The target is the regulatory protein RecX from Eubacteriales, possibly a single domain of it: MASSRSKELYRVLKAKGYPDDFCRELAYRQLNTDYTATRMLGYLYRISELRIEDVVDEMLAIQSDRNAIIQKKELEQAQAAINRMYREGLGSER

The starting binder is a 125-residue nanobody: EVQLVESGGGLVQAGGSLRLFCAASGFTLSDYSIAWLRQAPGKRREWVAYIFISGFTHYADSVRDRFTISRDNAKNTVSLQMNSLKPEDTAIYFCAAFGNYYDESRGRYLFSMHWGQGTQVTVSS

The site is mostly helical. The nanobody's CDR2 covers target Pro19, Phe22, Glu25, Ile52 and Val56, while its CDR3 and framework Trp47 surround target Leu60. CDR3 continues along that helix to target Glu74. Numbering is sequential along each chain and follows no antibody scheme. All structures, and all verdicts on whether a mutation strengthens, weakens or maintains binding, are computed rather than measured.

The first design combines Phe52 to Tyr, Ser54 to Lys, Gly99 to His and Tyr109 to Asp, and ranks far worse than the start, which remains the incumbent. Originally, Phe52 lies against target Phe22 and Glu25, and the Tyr109 backbone hydrogen-bonds to target Arg66. The variant cannot be placed reliably, and no single mutation can be blamed.

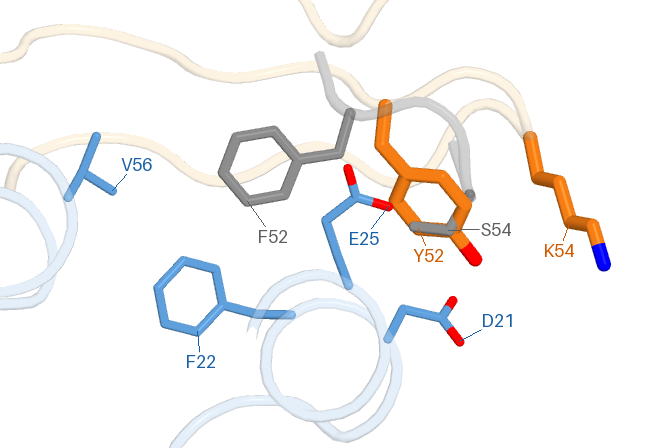
Phe52 to Tyr and Ser54 to Lys near target Asp21, Phe22 and Glu25, with old side chains gray, new ones orange and target residues blue. Dashes in these pictures mark polar contacts in a single prediction; the description keeps to bonds found in a majority of the models.

Phe52 to Asn, His58 to Met, Arg106 to Asn and Phe111 to Tyr give a large predicted loss. The side chains that hydrogen-bond to target Glu53 (His58) and form a salt bridge with target Glu74 (Arg106) both go, and no dependable complex emerges.

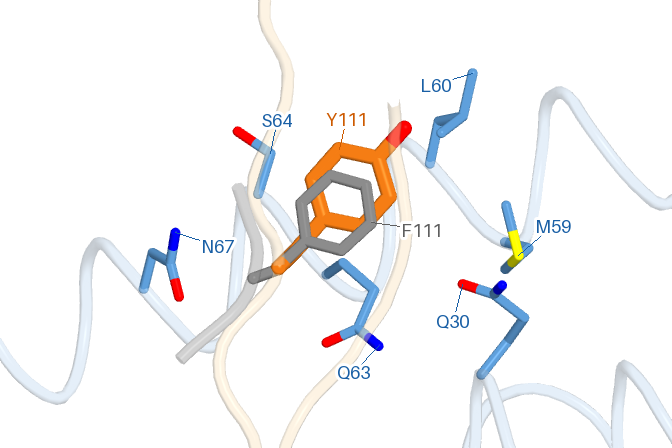
Phe111 to Tyr, overlaid on the earlier pose, beside target Leu60, Gln63 and Asn67.

Met113 to Leu leaves the ranking about level and is not kept. Leucine loses methionine's contact with target Leu60, while binder Phe111 picks up target Met59. The methionine contact appears dispensable.

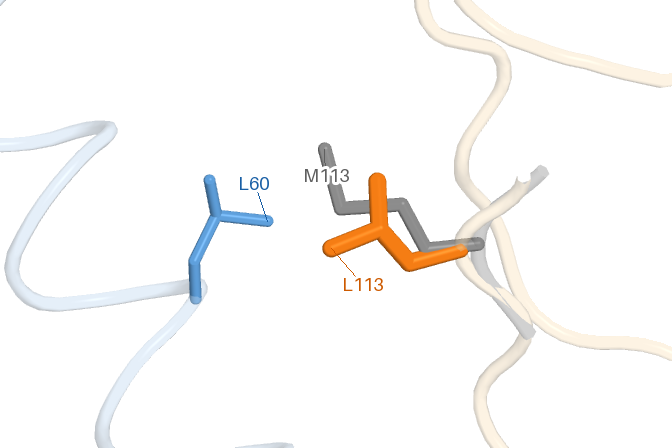
Met113 to Leu beside target Leu60.

With Tyr50 to Phe, Phe98 to Met, Gly99 to Thr and Arg106 to Gly, the nanobody is much less likely to bind, by the model. The set removes a ring from target Met59 and Leu60 and a positive charge from target Glu74, but without a credible pose the effects cannot be separated.

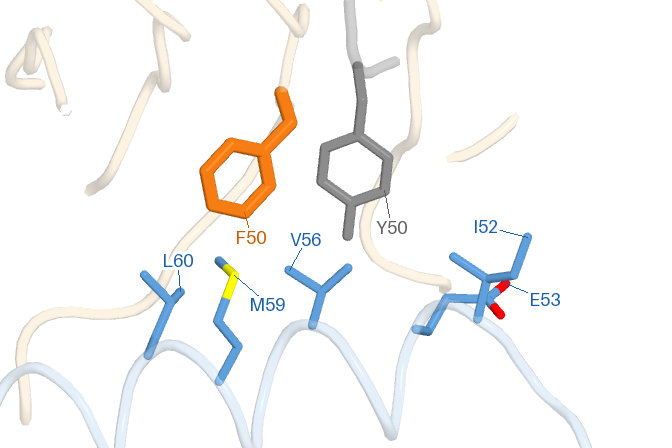
Tyr50 to Phe near target Ile52, Glu53 and Val56.

Asn100 to Asp is expected to reduce affinity sharply. Asn100 hydrogen-bonds to target Gln63 and the backbone of target Arg29 and Gln30, whereas the variant has no settled placement. Aspartate keeps the shape but trades a hydrogen-bond donor for a negative charge, probably a poor match for backbone carbonyls.

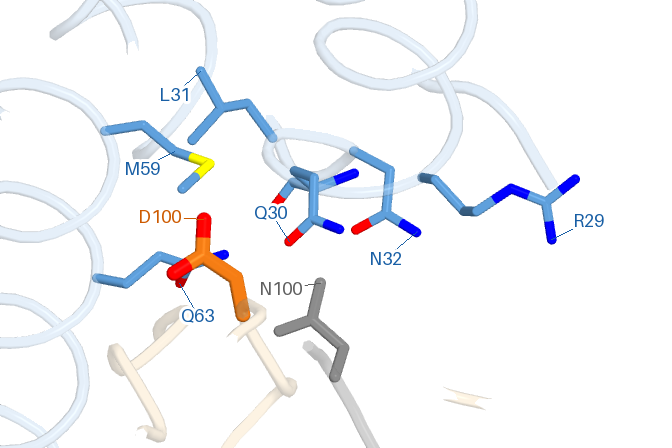
Asn100 to Asp, overlaid on the earlier pose, among target Arg29, Gln30 and Gln63.

Phe56 to Asn, His58 to Leu, Tyr109 to Val and Phe111 to Ser together rank far worse. Phe56 normally covers target Pro19 and Phe22, and Phe111 covers target Leu60 and Gln63. Stripping rings from both patches may be why the model finds no convincing fit.

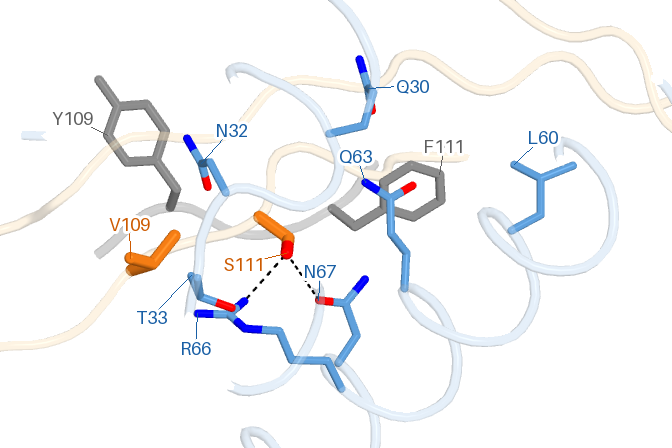
Phe111 to Ser and Tyr109 to Val near target Leu60, Gln63 and Arg66.

Met113 to Trp has little effect on predicted binding, so the incumbent stands. Tryptophan still meets target Leu60. Nearby, binder Asn100 exchanges its hydrogen bond to target Gln63 for one to target Asn32. Position 113 seems to accept hydrophobic side chains of quite different sizes.

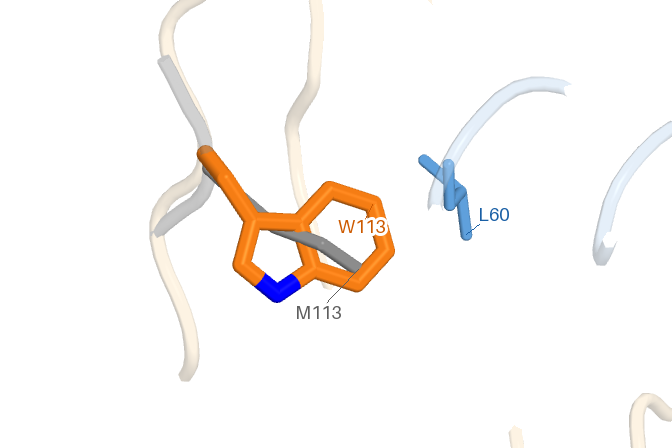
Met113 to Trp beside target Leu60.

Ser33 to Ala, in CDR1, brings a predicted gain and becomes the incumbent. Serine hydrogen-bonds to target Glu25 and Gln30, which alanine only grazes. However, binder Ile53 now rests against target Glu25 and hydrogen-bonds to it through the backbone, and binder Phe52 reaches target Val56. Removing the hydroxyl may let CDR2 seat better, outweighing the lost bonds.

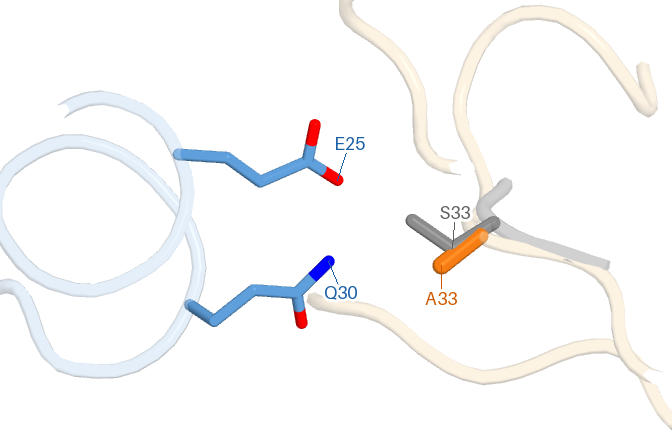
Ser33 to Ala beside target Glu25 and Gln30.

On this background, Phe98 to Asp produces a large predicted loss. This CDR3 ring sits on target Val56, Met59 and Leu60, and the variant cannot be positioned with confidence. Burying a carboxylate on such a nonpolar patch is probably costly.

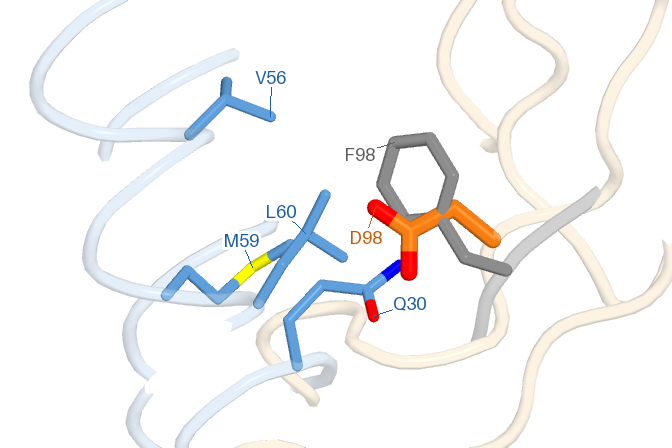
Phe98 to Asp, overlaid on the earlier pose, facing target Val56, Met59 and Leu60.

Phe98 to Leu also ranks far worse. Leucine offers the same patch a nonpolar side chain, yet it too yields no reliable complex. Charge therefore cannot explain both results, and the ring's size or flat shape probably matters.

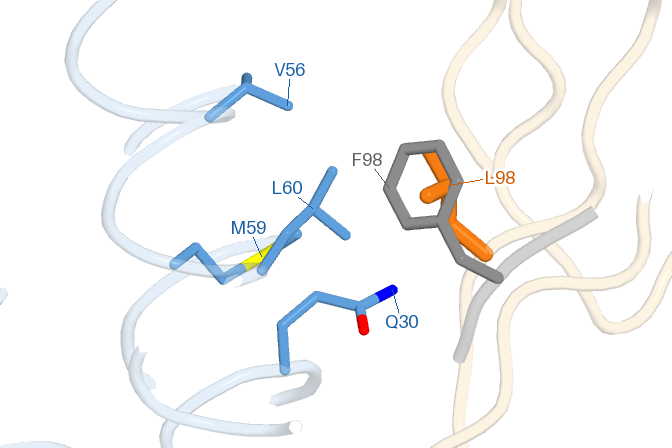
Phe98 to Leu facing target Val56, Met59 and Leu60.

A design with Ala33 to Arg, Tyr50 to Asn, Gly99 to Leu and Phe111 to Tyr is predicted to bind far more weakly. Two small residues bordering target Gln30 grow, and the ring against target Glu53 and Val56 disappears. Crowding and lost packing are both plausible, though the structure is too uncertain to tell.

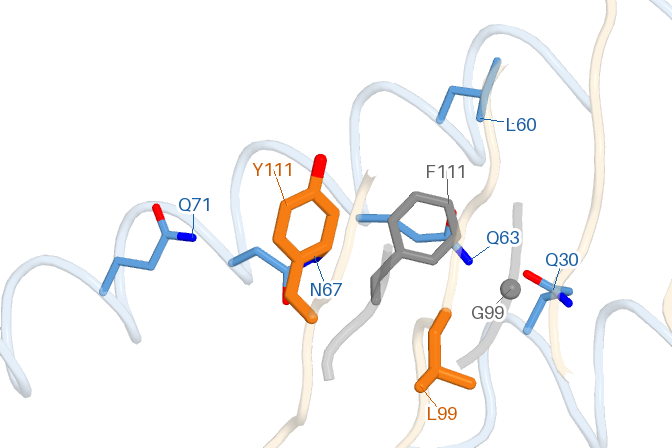
Phe111 to Tyr and Gly99 to Leu near target Gln30, Leu60 and Gln63.

Tyr59 to Val is neutral by the model and is not carried forward. Either side chain only brushes target Glu53, consistent with a peripheral CDR2 position.

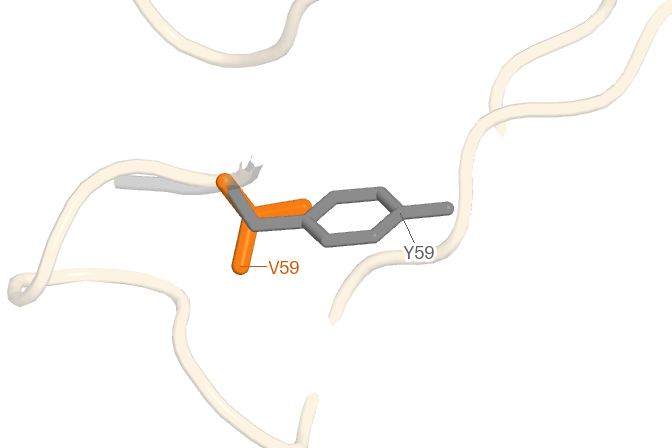
Tyr59 to Val, with no target residue close enough to draw.

Phe52 to Arg is expected to reduce affinity. Phenylalanine contacts target Phe22, Glu25 and Val56, whereas arginine forms salt bridges with target Asp54 and Asp57 in a different binding pose. The new charge pairs apparently do not make up for the original fit.

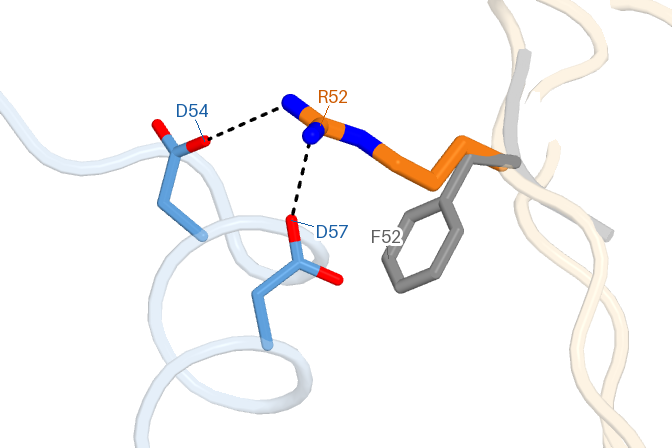
Phe52 to Arg near target Asp54 and Asp57, with the old binder overlaid on the new pose.

Tyr50 to Phe, now alone, ranks better and joins Ala33 in the incumbent. Both rings lie against target Glu53 and Val56, so the contacts do not explain the gain, although shedding a partly buried hydroxyl might. This mutation also appears in an earlier, much poorer combination, a reminder that a group's outcome need not apply to each member.

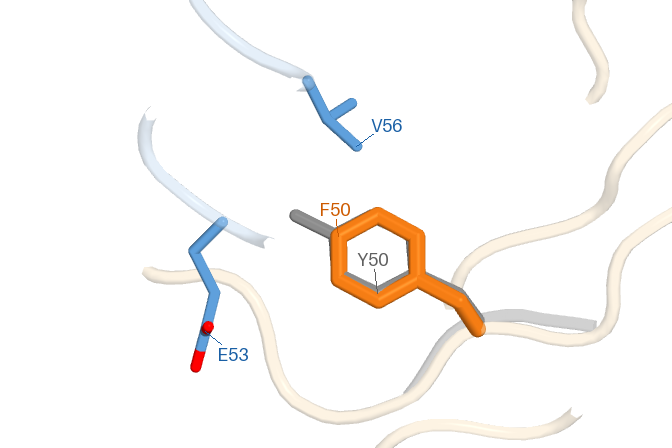
Tyr50 to Phe against target Glu53 and Val56.

The combination of Ala33 to Leu, Ile34 to Val, Phe56 to Tyr and Leu110 to Gln is predicted to bind more tightly, and all four are carried forward. Leu33 only skims the target, and Val34 makes no lasting contact. Tyr56 keeps target Pro19 but trades target Phe22 and Ile52 for Asp21. Gln110 gives up target Ile70, which binder Arg108 takes over while adding a salt bridge to target Glu74. Binder Asn100 gains a hydrogen bond to target Asn32 and loses one to the target Gln30 backbone. The credit cannot be divided among the mutations.

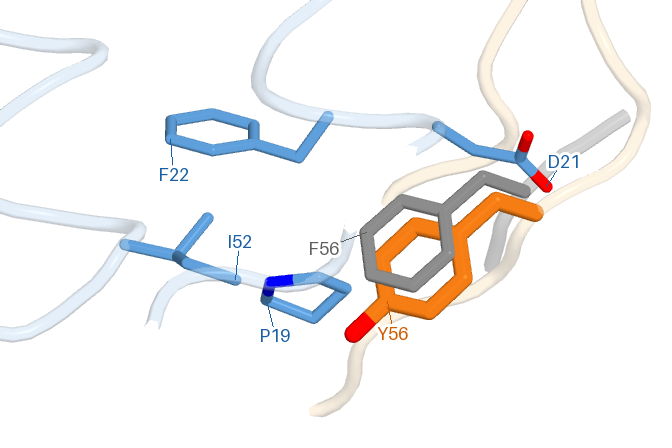
Phe56 to Tyr among target Pro19, Asp21, Phe22 and Ile52.

Gly99 to Tyr makes binding much less likely, by the model. Glycine lies just within reach of target Gln30, and the variant has no trustworthy pose. There may be no room for a side chain, or the loop may need glycine's backbone freedom. Either reading fits the earlier combinations carrying His, Thr or Leu here.

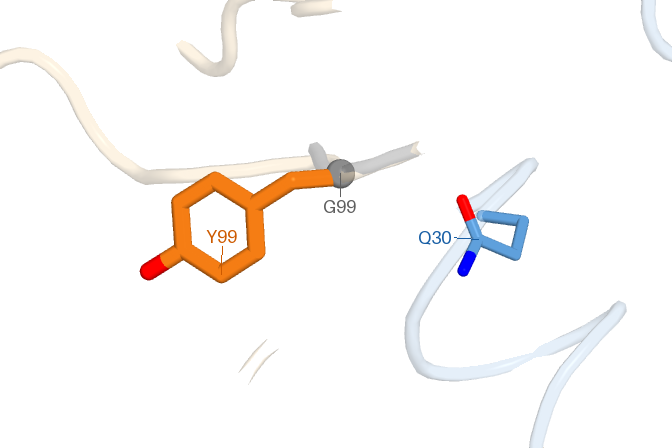
Gly99 to Tyr, overlaid on the earlier pose, beside target Gln30.

Tyr109 to Trp ranks about the same, and tyrosine stays. Both rings lean on target Asn32 and Thr33, and the backbone hydrogen bond to target Arg66 persists. Either aromatic seems to serve.

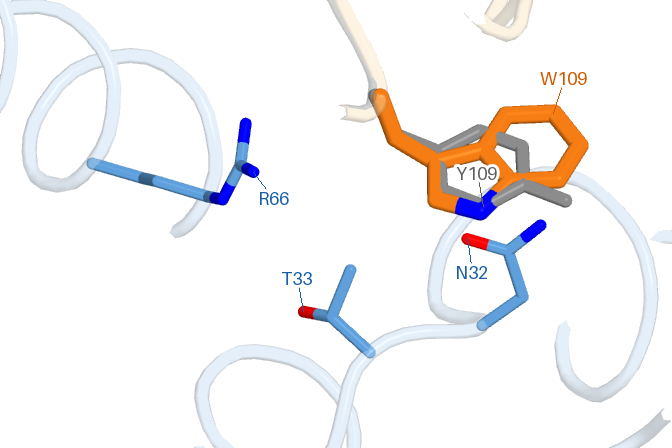
Tyr109 to Trp beside target Asn32, Thr33 and Arg66.

Ile53 to Glu, Phe98 to Trp, Arg106 to Lys and Tyr109 to Asn give a predicted loss. Binder Glu53 loses isoleucine's hold on target Glu25 and Arg29, perhaps through repulsion between the glutamates, and Asn109 disengages from the target. Trp98 still meets target Leu60, and Lys106 still pairs with target Glu74. This points toward positions 53 and 109, though neither mutation is isolated.

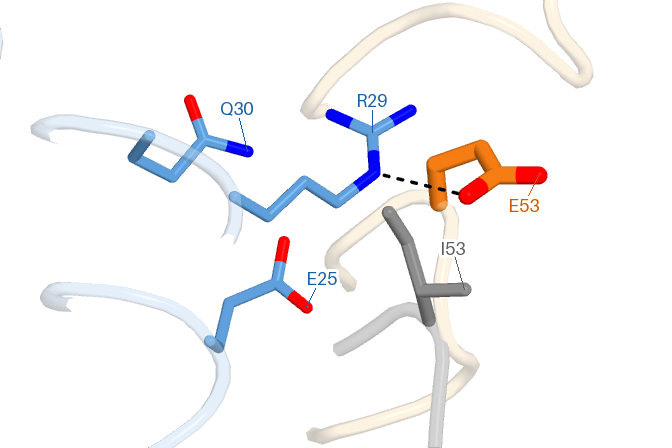
Ile53 to Glu near target Glu25, Arg29 and Gln30.

The best design overall carries Ser33 to Leu, Ile34 to Val, Tyr50 to Phe, Phe56 to Tyr and Leu110 to Gln. It ranks far better than the start, and its interface is predicted with confidence.

Its sequence is: EVQLVESGGGLVQAGGSLRLFCAASGFTLSDYLVAWLRQAPGKRREWVAFIFISGYTHYADSVRDRFTISRDNAKNTVSLQMNSLKPEDTAIYFCAAFGNYYDESRGRYQFSMHWGQGTQVTVSS

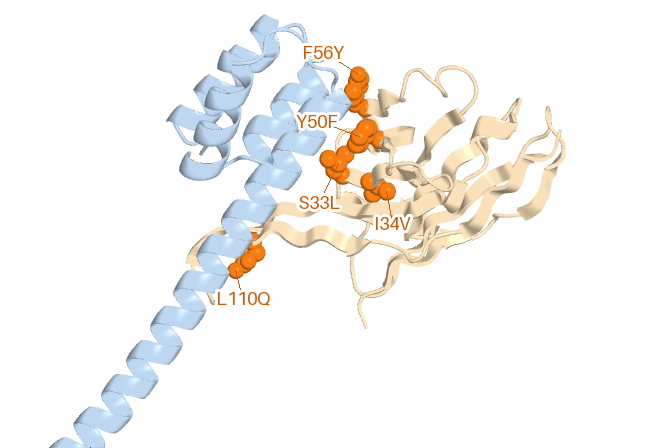
The whole final complex, with RecX pale blue, the nanobody pale orange and side chains that differ from the start as orange spheres.

Against RecX, the predictions favor an aromatic core: binder Trp47, Phe50, Phe52, Phe98 and Phe111 over target Phe22, Val56 and Leu60. Single mutations support phenylalanine at binder positions 50, 52 and 98, along with glycine at 99 and the neutral amide of asparagine at 100. At position 33 they favor alanine over serine, while leucine is supported only in combination.

Around that core, the favored model places binder Ile53 against target Glu25 and Arg29, Tyr56 against target Pro19 and Asp21, and His58 against target Glu53. Binder Arg106 and Arg108 pair with target Glu74, and an aromatic at 109 covers target Asn32 and Thr33. Binder positions 59 and 113 tolerate the changes tried. The predictions argue against negative charge at 98 or 100, leucine at 98, arginine at 52 and added bulk at 99.